A phenylalanine on the last strand of the chain, just short of the C-terminus, was the landmark of this site. The target was a DUF493 family protein from Victivallis, and the binder was a nanobody. All structures and outcomes described here were computed rather than measured.

Target sequence: MAKQIDPQKQELRFPVDWEFRVIVETAKAEAARPALAAVLEKYEQPPLLHNGLNSSSGRYQTFKAPATLISREMMEALAADLAAVEGVKFVL

Starting nanobody: QVQLVESGGGLVQTGDSLRLSCAASGRTSSDYNMGWFRQAPGKERELVAAIRWSDGDTYYADFAKGRFTISRDNAKNMLYLRMSSLKPEDTAVYYCAATIIYRRKGRKTAAIYWGQGTQVTVSS

Predicted structure:
Amino acid sequence: MAKQIDPQKQELRFPVDWEFRVIVETAKAEAARPALAAVLEKYEQPPLLHNGLNSSSGRYQTFKAPATLISREMMEALAADLAAVEGVKFVL
Amino acid sequence: QVQLVESGGGLVQTGDSLRLSCAASGRTSSDYNMGWFRQAPGKERELVAAIRWSDGDTYYADFAKGRFTISRDNAKNMLYLRMSSLKPEDTAVYYCAATIIYRRKGRKTAAIYWGQGTQVTVSS
Repeated sequence: MAKQIDPQKQELRFPVDWEFRVIVETAKAEAARPALAAVLEKYEQPPLLHNGLNSSSGRYQTFKAPATLISREMMEALAADLAAVEGVKFVL
Repeated sequence: QVQLVESGGGLVQTGDSLRLSCAASGRTSSDYNMGWFRQAPGKERELVAAIRWSDGDTYYADFAKGRFTISRDNAKNMLYLRMSSLKPEDTAVYYCAATIIYRRKGRKTAAIYWGQGTQVTVSS
């Protein structure tokens, strides 16, 4: 079993492949998709978004935004830029 | 800054209910999201439910709808996941997570925190 993030015993070891879950209002998802891809491109990641599994019926659309993160600073900056896209409700 | 500690896991039987708690301590802001993830051995981590702390807006994965409820207590800085009608398939380690957005000095940043996890085991 790969160890989860444990702030007491284990930490993320960079570089790490990470997959953000970005939850967007359905009405804004069409415009949000290219904006989210542009954020990935800004951090030199492939602009490859996937639809999330088991998305909410009608209200939210989930995207999976994979990235190879080289530092916690990069992880946090990228998460903030994803969260700033119009229509984004949650980033986790 | 922020520490997340989960509790409330345990061994239960199919059909039981269980409430997980996540205590958030340290400096917080009104602009953050919290959620529950779970991971069973050999499987990928999956989002269960999420909540925006400022207004209480929520999201549920399809497998959680109708059985699980995410909620919060602002006064105690507590996040909850009430799980009902539990099945063996719900057996996993459940993790509390938070993403906190800061806006100071003209720059945006996000701090991401994870708890240590609490084991839920559902026997048939």

Numbering runs sequentially along each chain, without an antibody scheme. At the outset, the binder's Asn33, Ala50, Arg52 and Tyr59 surrounded that phenylalanine, target Phe90, while Ala110 in CDR3 rested on a target helix at Ala79 and Ala80. Each candidate was made from the best design so far, the baseline, and compared with it.

The first candidate, Asp31Ile/Tyr102Arg, changed a CDR1 and a CDR3 residue, neither in steady contact with the target. The complex was predicted to be far tighter, and the candidate became the baseline. Ile31 still had no steady partner and Arg102 only grazed target Glu76, but Tyr32 now lay against target Lys89 and Phe90, and Asn33 hydrogen-bonded to the backbone of target Val91. The pair may have acted indirectly, by settling CDR1 against the strand.

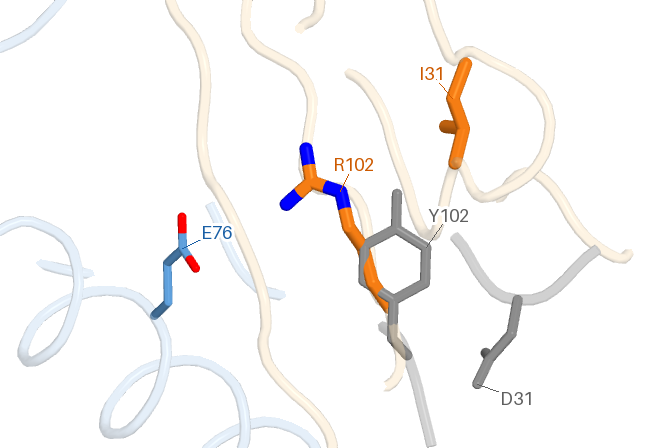
Asp31Ile/Tyr102Arg with target Glu76, showing old side chains in gray, new ones in orange and target residues in blue. The close-ups each come from a single predicted structure, whose polar contacts are dashed; the text goes by what most predictions agree on, which may be fewer bonds.

Asp57Ile/Ile112Val replaced a CDR2 aspartate, salt-bridged to target Arg59 and hydrogen-bonded to target Tyr60, and a CDR3 isoleucine seated on target Phe20 and Leu92. The computed effect on binding was a reduction. Both new residues made only glancing contacts, so lost charge pairing, looser hydrophobic packing or both could have been responsible.

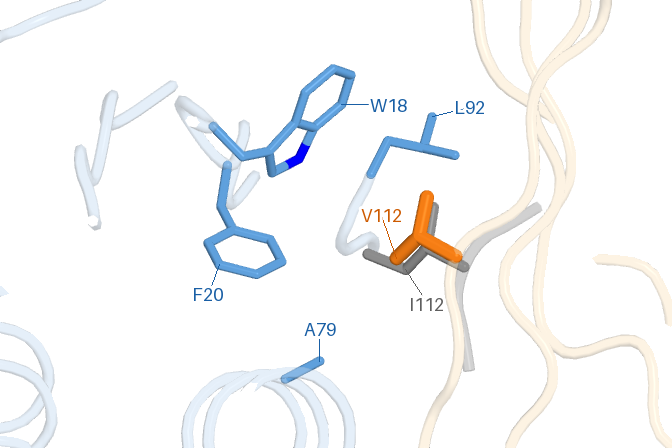
Ile112Val with target Trp18, Phe20, Ala79 and Leu92.

Lys108Leu/Thr109Val altered CDR3 along the target helix, where the lysine brushed Ala80 and the threonine leaned on Glu76. Predicted binding moved upward, and both substitutions joined the baseline. The new side chains kept the same partners, while framework residues Gln39, Arg45 and Tyr95 picked up target Met1. The local contacts did not explain the gain.

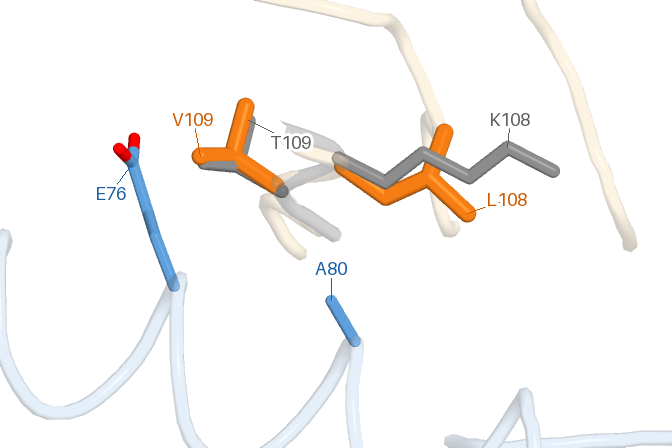
Lys108Leu/Thr109Val with target Glu76 and Ala80.

Thr58Phe/Arg104Lys involved a CDR2 threonine that skimmed target Arg59, Tyr60 and Phe90, and a CDR3 arginine just reaching target Glu76. In the model, the candidate appeared about as good as the baseline, which stood. Phe58 hydrogen-bonded through its backbone to target Arg59, and Lys104 formed a salt bridge with target Glu76. Such peripheral polar contacts may barely repay the cost of displacing water.

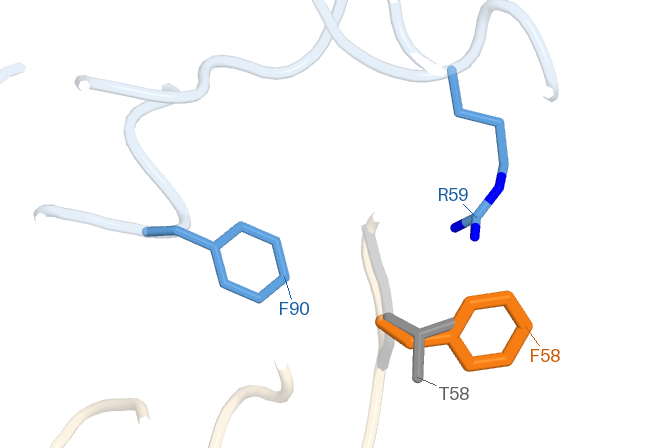
Thr58Phe with target Arg59 and Phe90.

Asp57Asn/Ile112Val neutralized the partner of target Arg59 and shortened the side chain on target Phe20 and Leu92. On computed assessment, it fell far below the baseline. No reliable binding arrangement emerged, leaving no contacts to interpret, although asparagine could not have kept the salt bridge.

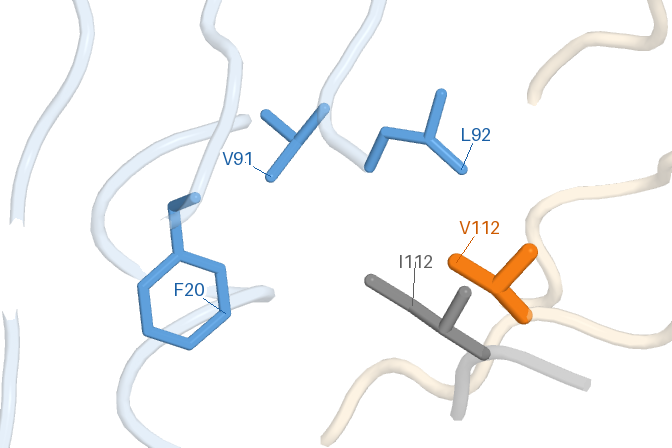
Ile112Val with target Phe20, Val91 and Leu92.

Asn33Ala/Val109Gly trimmed the CDR1 asparagine, which touched target Phe90 and Leu92 and bonded to the backbone between them, and the valine on target Glu76. Introducing the pair sharply decreased predicted affinity. Both positions retained only faint contact, and the bond to target Val91 disappeared. These losses probably outweighed a new salt bridge from Arg102 to target Glu76.

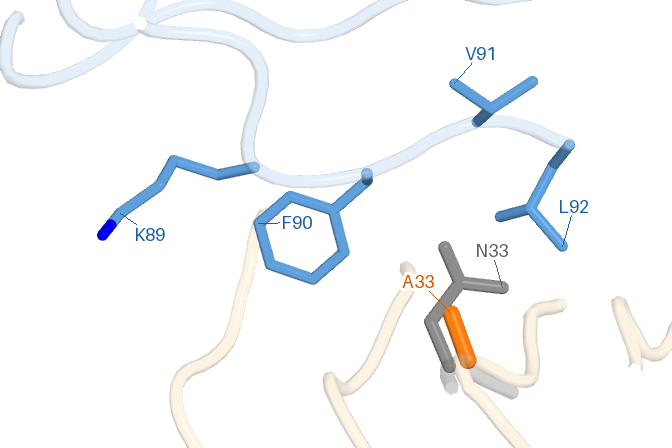
Asn33Ala with target Lys89, Phe90, Val91 and Leu92.

Thr58Asp/Ala111Leu replaced the threonine beside target Arg59, Tyr60 and Phe90 and a CDR3 alanine in faint contact with target Met75 and Glu76. The modelled complex was less tight than the baseline's. Asp58 made a salt bridge and a backbone hydrogen bond with target Arg59, and Leu111 settled against target Glu76. However, framework Leu4 released target Gln10, and Gln39 and Tyr95 released target Met1, which may have cost more than the local contacts supplied.

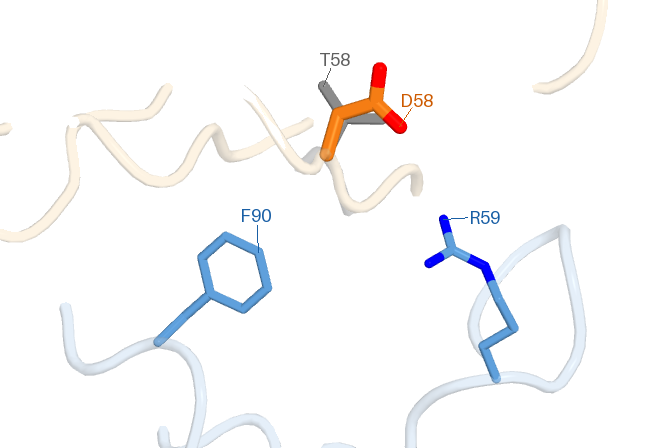
Thr58Asp with target Arg59 and Phe90.

Asp57Tyr/Arg107Ser exchanged the aspartate paired with target Arg59 and a CDR3 arginine lightly touching target Tyr43 and Ala77. The predicted effect on binding was a large reduction. Tyr57 hydrogen-bonded to target Tyr60 and lay against that ring and target Phe90, while Ser107 had no steady partner. Aromatic packing apparently could not make up for the salt bridge and other lost contacts.

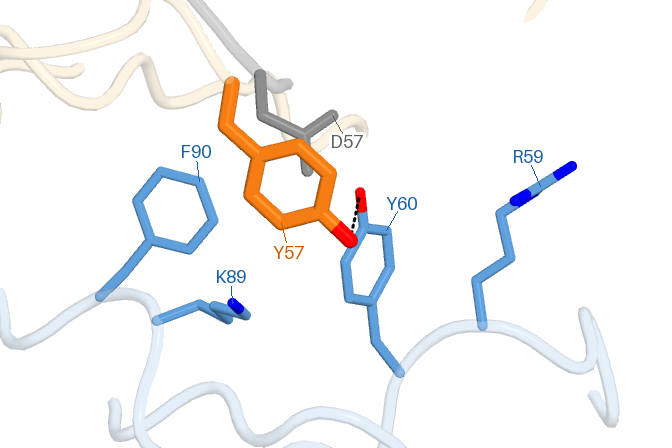
Asp57Tyr with target Arg59, Tyr60, Lys89 and Phe90.

Asn33Tyr/Arg52Leu changed two neighbors of target Phe90, with the CDR2 arginine also lying against the like-charged target Lys89. Computed binding moved steeply downward. The binder could not be placed with confidence. Any relief of charge repulsion was perhaps overwhelmed by a bulky ring where a small amide had fitted.

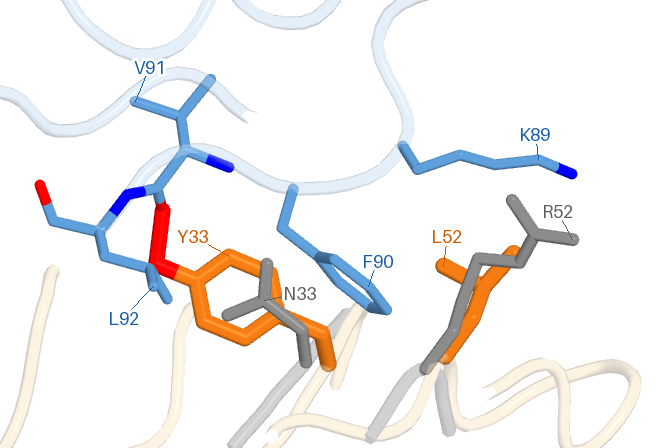
Asn33Tyr/Arg52Leu with target Lys89, Phe90, Val91 and Leu92.

Ala50Val/Ala110Trp enlarged a CDR2 alanine on target Phe90 and the CDR3 alanine on target Ala79 and Ala80, whose backbone bonded to that of target Glu76. In the model, this left the binder far worse. Both residues kept their contacts, Val50 adding target Leu92 and Trp110 hydrogen-bonding to the backbone of target Val91. Asn33 lost its own bond there, suggesting that the added bulk displaced CDR1.

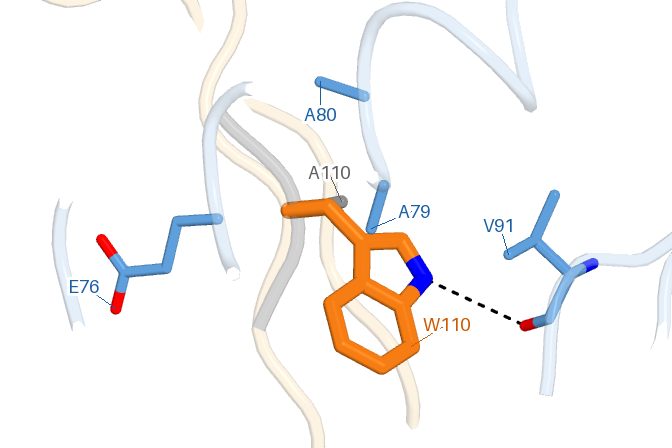
Ala110Trp with target Glu76, Ala79, Ala80 and Val91.

Tyr59Lys/Ala110Pro replaced the same helix-facing alanine and a CDR2 tyrosine that covered target Ile23, Ser55, Tyr60 and Phe90 and hydrogen-bonded to target Leu53 and Thr62. Assessed by prediction, the candidate greatly underperformed the baseline. It docked differently, with Lys59 salt-bridged to target Glu44 and Pro110 against target Pro46 and Pro66 through Thr68. Losing the ring and constraining the CDR3 backbone may each have undermined the original fit.

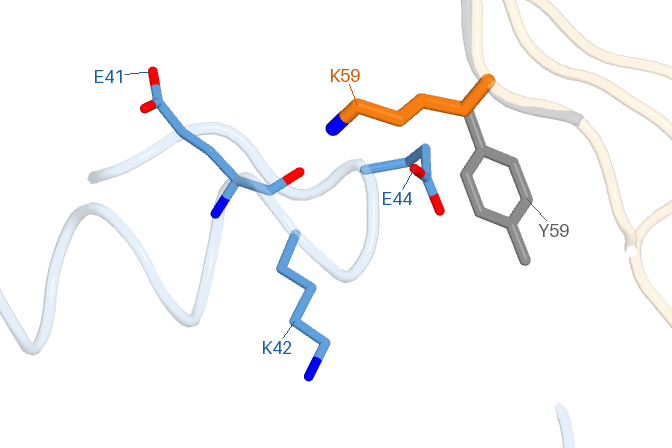
Tyr59Lys with target Glu41, Lys42 and Glu44, the baseline binder superimposed on the candidate.

Tyr32Gln/Asn33Thr changed adjacent CDR1 residues that lay along the target's last strand, bonded to its backbone at Lys89 and Val91 respectively. These substitutions greatly lowered the expected affinity. Gln32 made no lasting contact, and Thr33 kept the packing on target Phe90 and Leu92 without the hydrogen bond. Packing alone seemed insufficient along this strand.

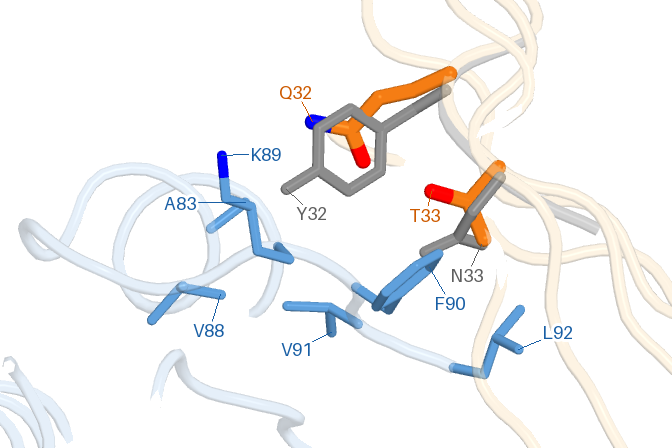
Tyr32Gln/Asn33Thr with target Ala83 and Val88 through Leu92.

Gly35Met/Arg107Pro altered a CDR1 glycine just within reach of target Leu92 and the arginine brushing target Tyr43 and Ala77. The complex was predicted to be far less tight than the baseline's. No dependable structure was obtained, so crowding by methionine and loop distortion by proline remained conjectures.

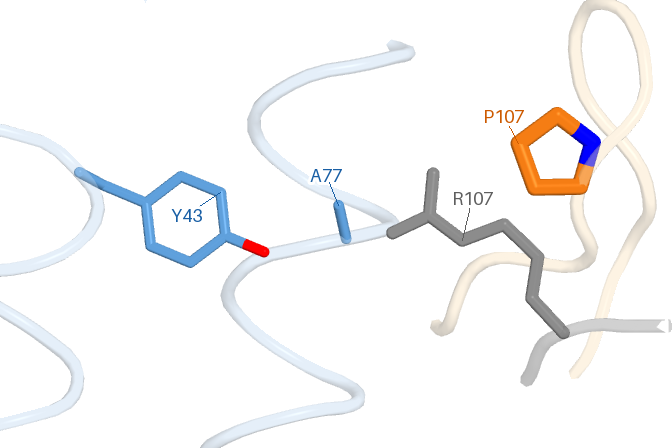
Arg107Pro with target Tyr43 and Ala77, the candidate superimposed on the baseline.

Arg104Asn/Ala110Gly shortened the arginine grazing target Glu76 and removed the methyl group resting on target Ala79 and Ala80. The computed effect was a reduction in binding. Asn104 had no steady partner, while Gly110 kept the backbone hydrogen bond but lost the packing. The methyl group had probably filled a shallow space against the helix.

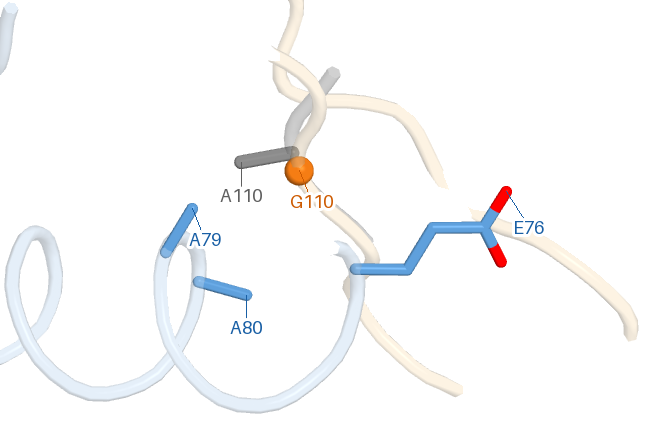
Ala110Gly with target Glu76, Ala79 and Ala80.

Ala110His/Ile112Tyr put rings in place of the alanine on the target helix and the isoleucine on target Phe20 and Leu92. The predicted direction for binding was sharply downward. His110 preserved the alanine's contacts, and Tyr112 additionally reached target Met75, Ala79 and the Val91 backbone. Tyr32, however, let go of target Lys89, again suggesting that bulk in CDR3 disturbed CDR1.

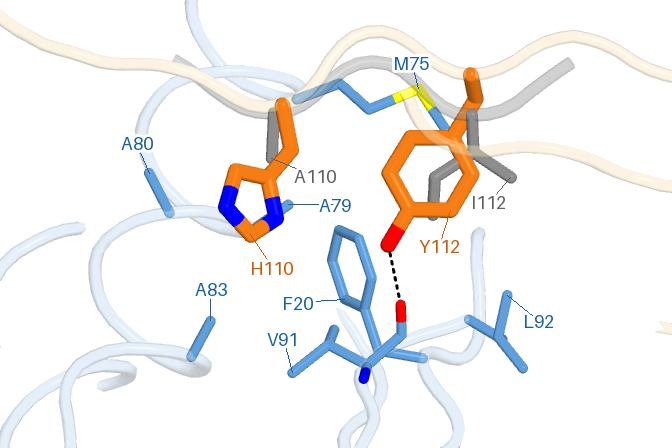
Ala110His/Ile112Tyr with target Phe20, Met75, Ala79, Ala80, Val91 and Leu92.

Asn33Ile/Ala111Asn replaced the amide bonded to target Val91 and the alanine skimming target Met75 and Glu76. In the model, the candidate appeared much worse at binding. Its placement was too uncertain to interpret, though isoleucine's side chain could not have supplied the hydrogen bond.

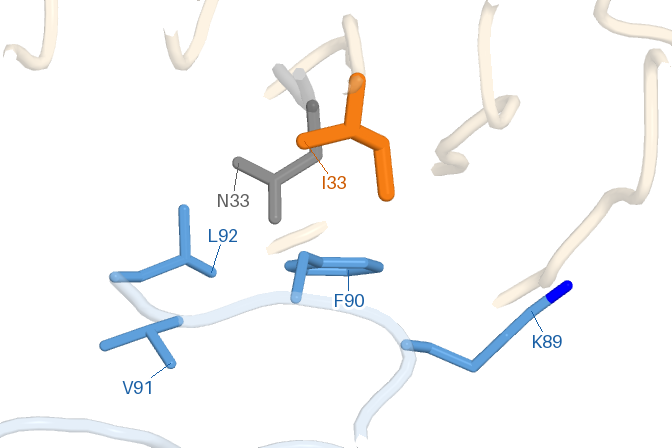
Asn33Ile with target Lys89, Phe90, Val91 and Leu92.

Asn33Ser/Ala111Tyr changed the same strand-bound asparagine and helix-grazing alanine. On computed assessment, the candidate trailed the baseline by a wide margin. It shifted on the target, with Tyr111 against target Glu76 and Ser33 only brushing target Phe90 through Leu92. Serine, although polar, was possibly too short to stand in for asparagine.

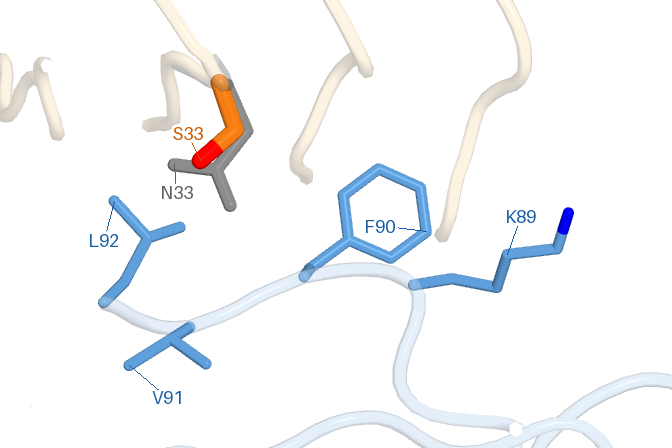
Asn33Ser with target Lys89, Phe90, Val91 and Leu92.

Thr58Trp/Tyr113Gln exchanged the threonine loosely touching target Arg59 and a CDR3 tyrosine lying on target Glu11. Introducing the pair greatly decreased predicted affinity. Trp58 leaned on and backbone-bonded to target Arg59, and Gln113 bonded to the backbone of target Gln10. The cost may have come from losing the tyrosine's packing, along with some CDR1 contact with target Phe90 and Leu92.

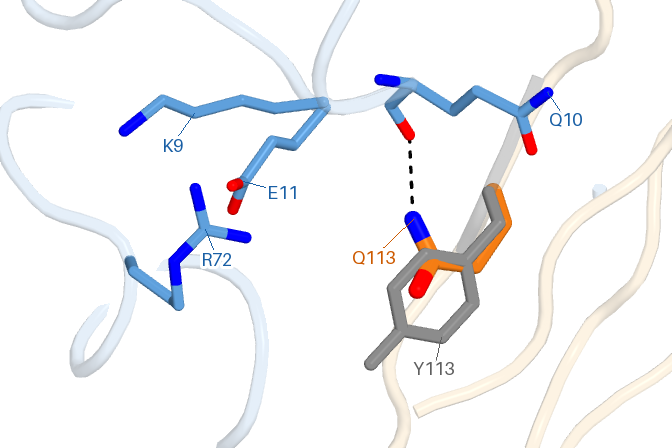
Tyr113Gln with target Lys9, Gln10, Glu11 and Arg72.

Tyr59Val/Ala110Ile replaced the tyrosine bonded to target Leu53 and Thr62 and the alanine on target Ala79 and Ala80. The complex was expected to be less tight than the baseline's. Val59 kept the tyrosine's packing partners without its hydrogen bonds. Ile110 held the helix contacts, but Tyr32 moved from target Lys89 to target Ala83 and Val91. Either the missing hydroxyl or this rearrangement could have accounted for the decline.

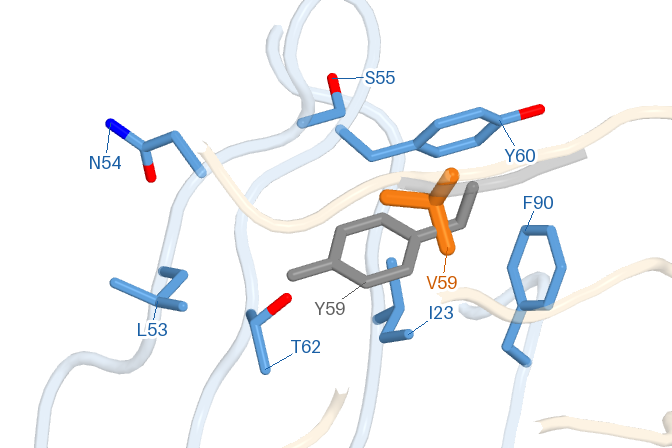
Tyr59Val with target Ile23, Leu53, Ser55, Tyr60, Thr62 and Phe90.

The best design overall carried Asp31Ile/Tyr102Arg/Lys108Leu/Thr109Val. It was predicted to bind far better than the starting nanobody, through a confidently modelled interface.

Final nanobody: QVQLVESGGGLVQTGDSLRLSCAASGRTSSIYNMGWFRQAPGKERELVAAIRWSDGDTYYADFAKGRFTISRDNAKNMLYLRMSSLKPEDTAVYYCAATIIRRRKGRLVAAIYWGQGTQVTVSS

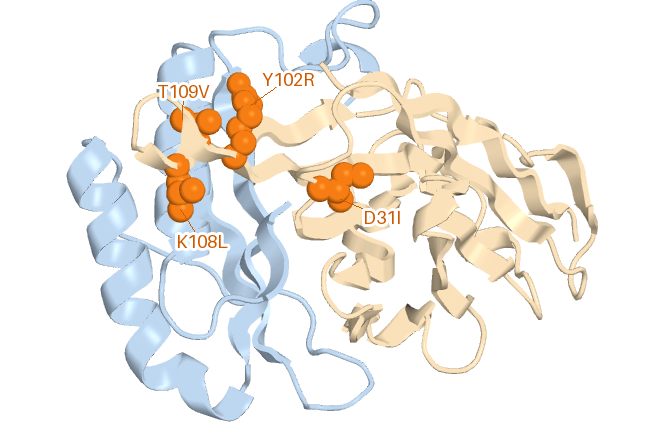
The whole final complex, with the target pale blue, the binder pale orange and side chains that differ from the start as orange spheres.

The predictions favored a binder that enclosed target Phe90 and hydrogen-bonded to the backbone on either side, using tyrosine at binder position 32 and asparagine at 33. In CDR2 they favored aspartate at 57, opposite target Arg59, and tyrosine at 59, which both packed and hydrogen-bonded. In CDR3 they favored a small alanine at 110 against the helix and isoleucine at 112 on target Phe20 and Leu92. Because substitutions came in pairs, each individual preference remained an inference.

The predicted gains came from the margins, with hydrophobic residues at binder positions 31, 108 and 109 and arginine at 102. The changes the predictions disfavored were replacing Asn33, removing the charge at 57, enlarging or deleting the side chain at 110, and placing proline at 107 or 110. New contacts elsewhere brought no predicted benefit when the hold on the target's last strand was loosened.